Q: Which surface of the target does this antibody Fv cover?

A: It covers a mostly helical face of a DUF1493 family protein from Flavobacterium, along with an adjoining loop, where hydrophobic and charged side chains lie close together. Every structure and binding effect here is computed rather than measured.

Q: The target sequence is: MPLSLGLRDEENERINNQLKKLISLVFVPDGWSDTTADEDLSQIGLSLGKLKGITPDELNNHLKDTGLDWANIELFADFMAELSQKQEFENLKPKAVSLYSFIQMGSKMFSFDITSKIARLKQ

The starting VH and VL are: VH: QITLKESGPTLVKPTQTLTLTCSFSGFSLTTPRIGVGWIRQPPGKALEWLALIDSNDDKYHTTSLKTRLTISKDTSKNQVVLTMTNMDPVDTATYYCAREYLPIRLLQWIQVIWGQGTTVTVSS VL: ELVLTQPPSVSAAPGQKVTISCSGSSSKVERLAISWYQQLPGTAPKLLIYDNDQRLSGIPDRFSGSKSGTSATLGITGLQTGDEADYYCGTWDRSVKETVFGGGTELTVL

Folding the sequences together gives this model.
């Protein structure tokens, strides 16, 4: 059995861990640093600056091309949703909503959890 | 940098009303899903959560002390006030305020950043 | 009402591993997220872990969390003398809308 069959799964697990760290940074503002966030985002070819300028369709294509599984795409949407609570990142809110909708359409599954996240974000 | 600081009397007599103020900086209670809660700790004992007020002015109180507790906020001053009536020697404790957060991805309040605490002794 | 039960104390030598349990008195804990707090002597509590296993930024990898059924566990590997502290689990009980803390566990590093 070739080891190459497991490399994609290992890459998704590493990305999963990095996204969880990113979300934790938003929780503790004293731990937040644009440099630290950009370092973690660079692992998937992104940065805070790119997120402010990217369109929802461009973001969706980028995440697909990078090979994130649906769990990681949802974690990325979670990160954007939490970050959009900061005034300087308010323009990420509609992008996070769009990405949540993309997940439901792409996975072909309705999710009460995602629907609840969208509702909380719009409050 | 987020900071919270508790202030108020360090000594109260039994039956008196305790009023504690949490003064904070680095965040505003106008931001969604942010709150300030109060937790106390009697000497040598466990943490006991007391109350929470959030940015929407929703208020929550521990069931056992609900009739004795009042929590309010002044968003323009970045302050939250806790009032506890009918103090008793068993209420002697260190009182903490904390910034609480209700994450988008969770349905639960979390005490993320804590003040240093203020010790209140209830004695005649 | 929900009670979170922790052992009163645990101890281990420097470099070793210790676990601290947090057992819920009700099955509702199966659907509640557990947080862990460290309280160093003479200081305020500090959030280490939320949502059962999510470390805050800046918390070393040797701190880990897990949850199975109504029981949660804090694991600490590579124990250091600076880890001597009281550790609390906590959760938000949505049914009564209040936070509940465990009784606390005193960790001694010998």
């Amino acid at each position: 059995m070739p080891l190459s069959l497991g490399l994609r799964d290992e890459e998704n697990e590493r990305i999963n861990n990095q996204l969880k760290k990113l979300i934790s940074l938003v929780f503790v503002p004293d731990g937040w640093s644009d440099t630290t966030a950009d370092e973690d985002l660079s692992q998937i070819g992104l940065s805070l600056g790119k997120l402010k300028g990217i369109t929802p369709d461009e973001l969706n294509n980028h995440l697909k091309d990078t090979g994130l599984d649906w769990a990681n795409i949802e974690l990325f949407a979670d990160f954007m949703a939490e970050l959009s609570q900061k005034q300087e990142f308010e323009n990420l809110k509609p992008k996070a909503v769009s990405l949540y909708s993309f997940i439901q359409m792409g996975s072909k599954m309705f999710s009460f959890d995602i629907t609840s996240k969208i509702a909380r974000l719009k409050q | 940098q987020i900071t919270l600081k508790e202030s108020g009397p360090t000594l109260v007599k039994p039956t008196q009303t305790l009023t504690l103020t949490c003064s904070f900086s680095g965040f505003s209670l106008t931001t969604p899903r942010i709150g300030v809660g109060w937790i106390r700790q009697p000497p040598g004992k466990a943490l006991e959560w007391l109350a929470l007020i959030d940015s929407n002015d929703d208020k929550y109180h521990t069931t056992s002390l609900k009739t004795r507790l009042t929590i309010s906020k002044d968003t323009s001053k970045n302050q939250v006030v806790l009032t506890m009536t009918n103090m008793d020697p068993v209420d002697t404790a260190t009182y903490y305020c904390a910034r609480e957060y209700l994450p988008i991805r969770l349905l639960q309040w979390i005490q993320v950043i804590w003040g240093q605490g203020t010790t209140v002794t209830v004695s005649s | 009402e929900l009670v979170l039960t922790q052992p009163p104390s645990v101890s281990a030598a420097p470099g070793q591993k210790v676990t601290i349990s947090c057992s819920g008195s009700s099955s509702k804990v199966e659907r509640l997220a557990i947080s862990w707090y460290q309280q160093l002597p003479g200081t305020a509590p500090k959030l280490l872990i939320y949502d059962n296993d999510q470390r805050l930024s800046g918390i070393p990898d040797r701190f880990s969390g897990s949850k199975s059924g109504t029981s949660a566990t804090l694991g600490i590997t590579g124990l250091q003398t600076g880890d001597e502290a009281d550790y609390y689990c906590g959760t938000w009980d949505r049914s009564v809308k209040e936070t509940v803390f465990g009784g606390g566990t005193e960790l001694t590093v010998l």

Numbering is sequential along each chain and follows no antibody scheme. What does P to L at position 103 of VH do?

A: It gives a large predicted gain and becomes the incumbent, the best design so far and the base for further replacements. In CDR-H3, the proline rests against target F27, while leucine reaches both F27 and E82, probably filling the space better. The surroundings shift too: VH Y101 and R105 pick up target Q85 and L75 respectively, while some contacts with target P29, R120 and L121 go.

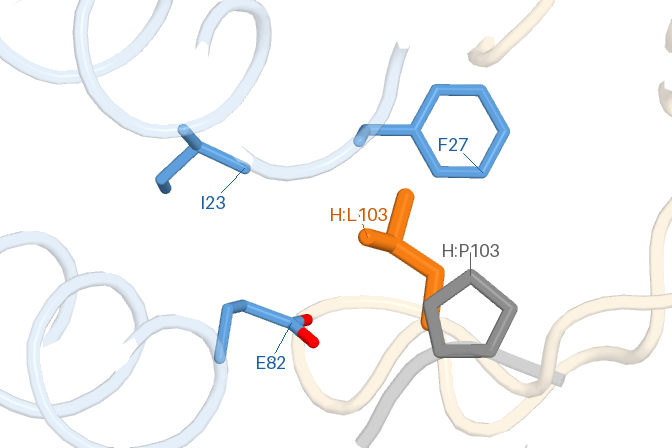
P to L at VH position 103, with the old side chain gray, the new one orange and target I23, F27 and E82 blue. These views use one predicted model apiece and draw its polar contacts as dashes; the discussion ignores those that don't recur across predictions.

Q: And Y to E at position 101 of VH?

A: Predicted affinity decreases sharply. This CDR-H3 tyrosine lies against target F27 and hydrogen-bonds to E82 and Q85. The variant has no dependable pose, but glutamate removes the ring and would plausibly repel target E82.

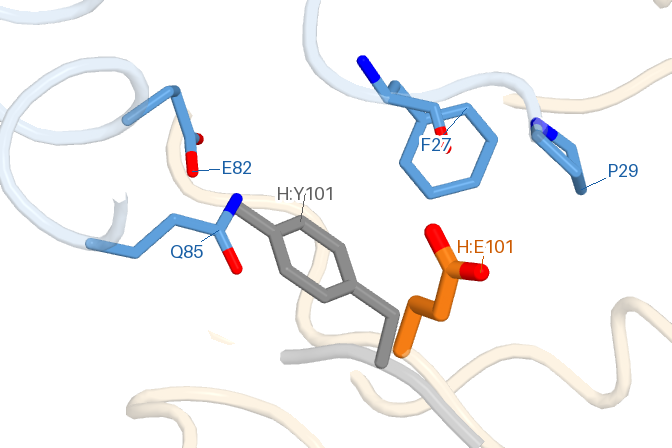
Y to E at VH position 101, overlaid on the incumbent's pose beside target F27, E82 and Q85.

Q: What about R to L at position 33 of VH, in CDR-H1?

A: That is a large predicted loss. Arginine hydrogen-bonds to the backbone of target A81. A leucine side chain cannot, which may be why the Fv's placement becomes uncertain.

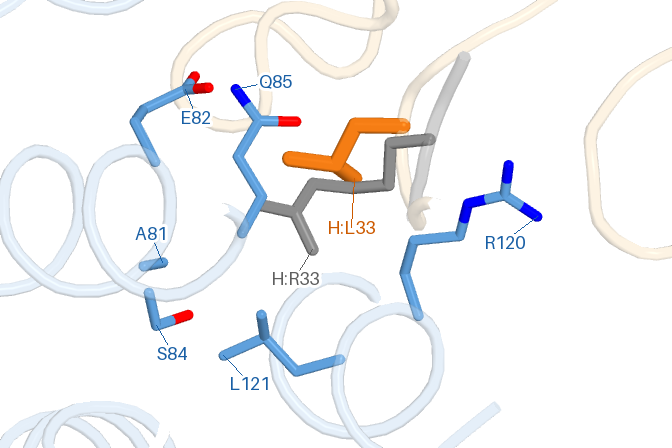
R to L at VH position 33, near target A81, E82 and Q85.

Q: How does R to T at position 105 of VH fare?

A: The modelled interface deteriorates badly. This CDR-H3 arginine lies along target L75 and D78, despite the like charge of K20 nearby, and its backbone hydrogen-bonds to target E82 and K117. The variant settles into no clear position; threonine may be too short to substitute.

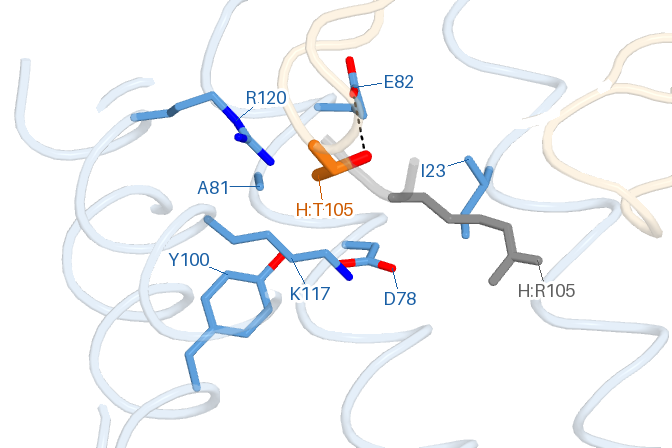
R to T at VH position 105, near target D78, E82 and K117.

Q: And V to T at position 112 of VH?

A: Predicted affinity is about level, so the incumbent stays. Either side chain meets target F27 from CDR-H3, suggesting that their shared shape matters more than the added hydroxyl.

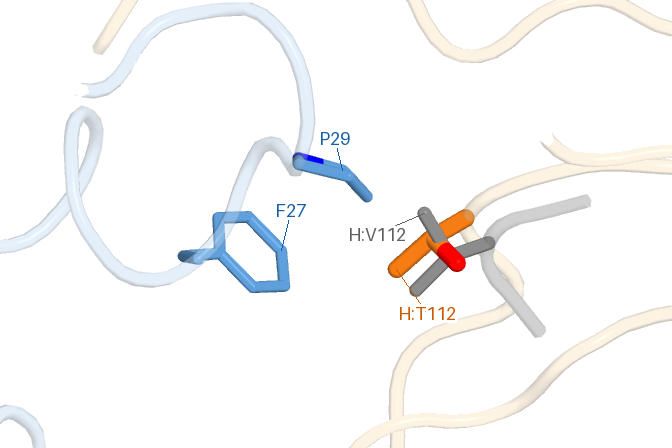
V to T at VH position 112, beside target F27 and P29.

Q: What follows from Y to F at position 101 of VH?

A: The predicted effect is strongly negative, and no reliable pose emerges. Phenylalanine keeps the ring but lacks the hydroxyl, so tyrosine's hydrogen bonding, to target E82 or Q85, seems important.

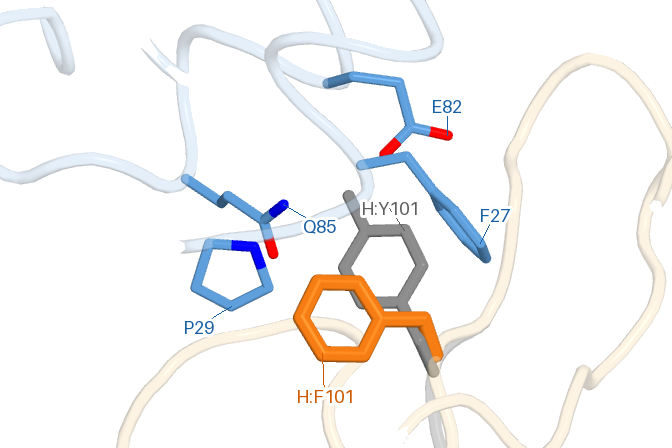
Y to F at VH position 101, near target F27, E82 and Q85.

Q: What about R to D at position 105 of VH?

A: Predicted affinity decreases steeply, with the binding geometry left unresolved. Aspartate might suit target K20, but it probably lacks the reach for L75 and brings a negative charge toward D78.

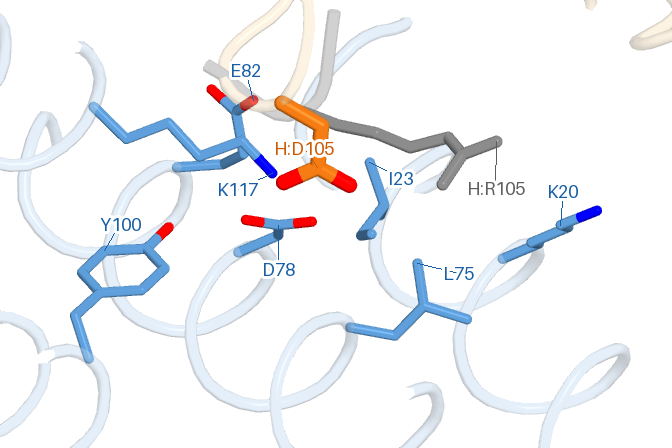
R to D at VH position 105, overlaid on the incumbent's pose near target K20, L75 and D78.

Q: And I to R at position 104 of VH?

A: A large predicted loss results. The CDR-H3 isoleucine nestles among target A81, E82, K117 and R120. The variant cannot be placed with confidence; arginine would presumably crowd this spot and repel the two basic residues.

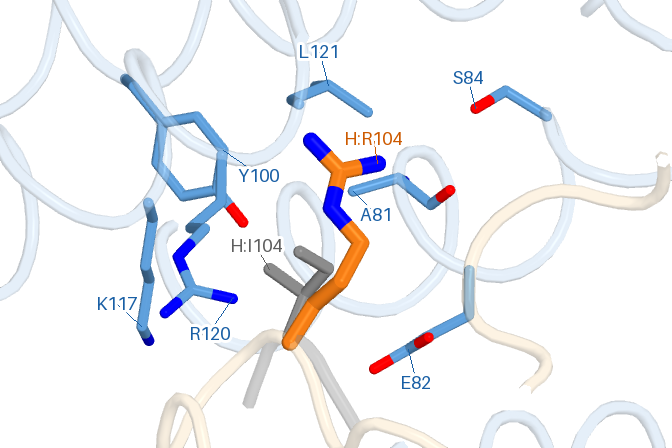
I to R at VH position 104, overlaid on the incumbent's pose among target A81, E82, K117 and R120.

Q: What does D to E at position 54 of VH do?

A: The modelled interface improves, making this variant the incumbent. The CDR-H2 aspartate has no consistent partner on the target, whereas glutamate forms a salt bridge with target R120. The extra methylene apparently brings the same charge within reach.

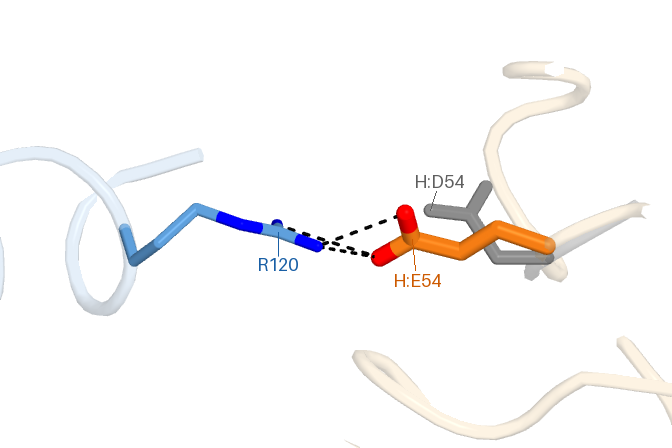
D to E at VH position 54, with target R120.

Q: And E to Y at position 54 of VH?

A: The predicted loss is large. The salt bridge disappears, and tyrosine only grazes target R120 and Q123. Length without charge seems a poor substitute.

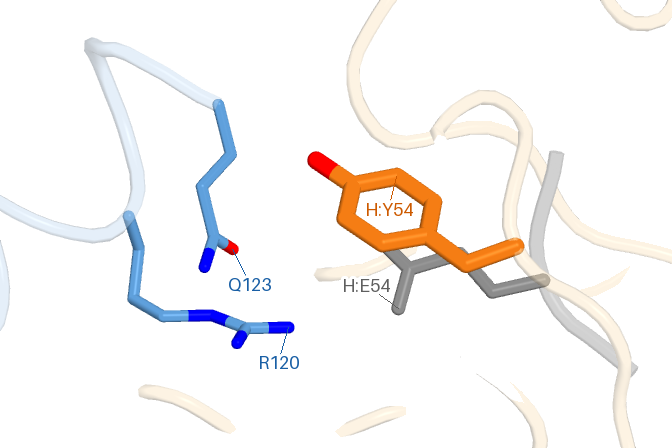
E to Y at VH position 54, near target R120 and Q123.

Q: How about L to K at position 56 of VL?

A: The predicted effect is negative. Both residues touch target V28 from CDR-L2, though that hydrophobic partner may prefer leucine. Elsewhere, VH R33 gains a salt bridge to target E82 while VH R105 loses its backbone bond to it, among other shifts, so no single cause stands out.

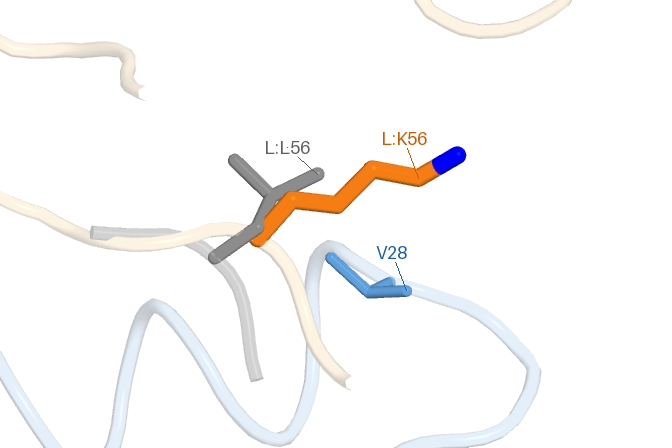
L to K at VL position 56, beside target V28.

Q: And L to Q at position 102 of VH?

A: Predicted affinity decreases. Glutamine keeps this CDR-H3 position against target R120 and even adds a hydrogen bond to it. Again, target E82 trades its bond to the VH R105 backbone for a salt bridge with VH R33. The new bonds may not repay the cost of stripping water from a polar group.

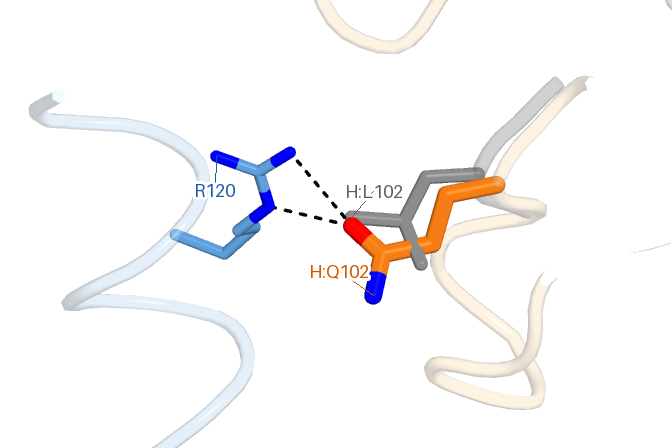
L to Q at VH position 102, beside target R120.

Q: What does R to T at position 105 of VH do in the present incumbent?

A: The modelled interface again deteriorates severely. This time there is a pose to read: threonine touches target D78 and K117 and keeps the backbone bond to E82, but loses L75 and the backbone bond to K117. VH Y101 also lets go of target Q85, and VH L107 of target S116. Arginine's reach appears to outweigh any repulsion from target K20.

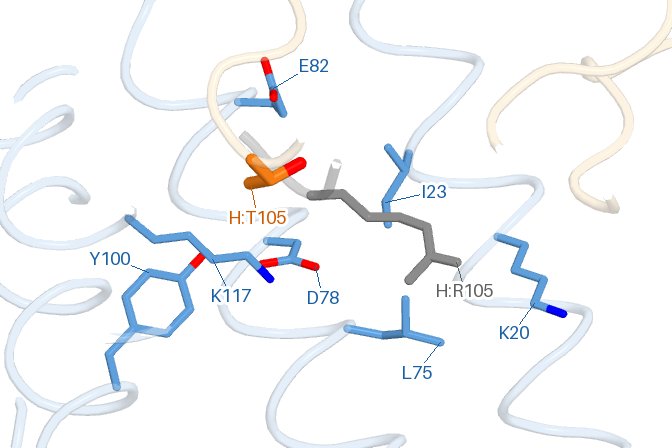
R to T at VH position 105, near target K20, L75, D78 and K117.

Q: And P to Q at position 32 of VH?

A: The predicted effect is roughly neutral, and the incumbent stands. The CDR-H1 proline only brushes target Q85, and glutamine skims Q85 and Q123. VH L107 gains contact with target R120, without evident benefit.

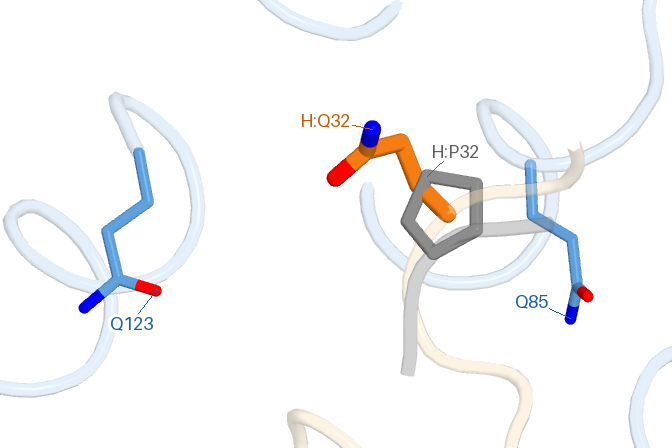
P to Q at VH position 32, near target Q85 and Q123.

Q: What about Y to H at position 101 of VH?

A: Predicted affinity increases, and this variant becomes the incumbent. Histidine gives up target Q85 but still lies against F27 and hydrogen-bonds to E82. VH N56 gains a hydrogen bond to target Q123, while VH R105 loses its backbone bond to E82. A ring that can donate a hydrogen bond seems to separate histidine and tyrosine from phenylalanine and glutamate. Why histidine does better than tyrosine is less clear.

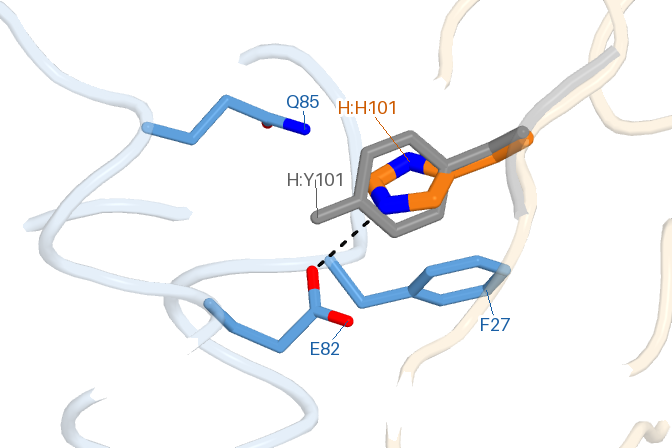
Y to H at VH position 101, near target F27, E82 and Q85.

Q: And L to Y at position 102 of VH?

A: Predicted affinity hardly moves, so leucine stays. Both lean on target R120, perhaps offering a broad nonpolar surface that glutamine lacks.

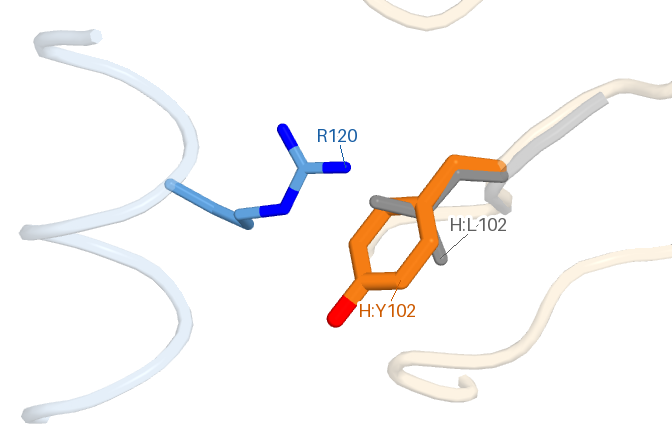
L to Y at VH position 102, beside target R120.

Q: Which design is best overall?

A: It carries three VH replacements: P to L at position 103, D to E at position 54 and Y to H at position 101. Together they give a large predicted gain over the start, with a confidently modelled interface.

Its sequence is: VH: QITLKESGPTLVKPTQTLTLTCSFSGFSLTTPRIGVGWIRQPPGKALEWLALIESNDDKYHTTSLKTRLTISKDTSKNQVVLTMTNMDPVDTATYYCAREHLLIRLLQWIQVIWGQGTTVTVSS VL: ELVLTQPPSVSAAPGQKVTISCSGSSSKVERLAISWYQQLPGTAPKLLIYDNDQRLSGIPDRFSGSKSGTSATLGITGLQTGDEADYYCGTWDRSVKETVFGGGTELTVL

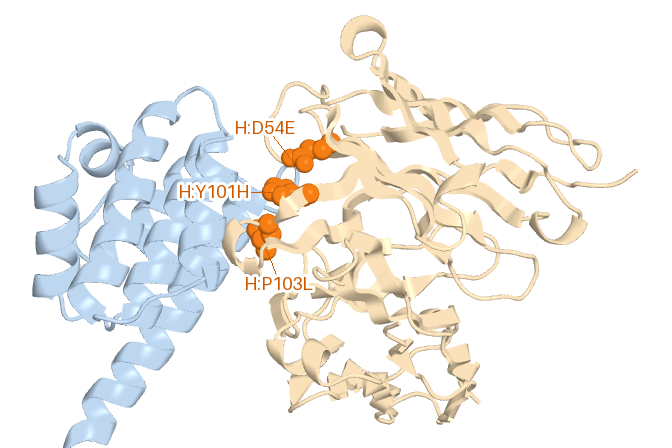
The whole final complex, with the target pale blue, the Fv pale orange and the replaced side chains as orange spheres.

Q: What does this target want from a binder?

A: The predictions favor an interface centered on CDR-H3. Against target F27 and E82, they prefer leucine at VH 103 and a hydrogen-bonding ring at VH 101, with histidine the best tried. They favor hydrophobic isoleucine at VH 104 beside target A81 and K117, and a long arginine at VH 105 along target L75 and D78. Target R120 is best matched by glutamate at VH 54 and leucine or tyrosine at VH 102. Arginine is preferred at VH 33, bonding to the backbone of target A81, and leucine at VL 56. VH 32 tolerates glutamine, and VH 112 threonine.

The predictions argue against losing the ring or its donor at VH 101, shortening VH 105, putting arginine at VH 104, giving up the polar bonds of VH 33 and 54, or exchanging leucine for glutamine at VH 102 or lysine at VL 56.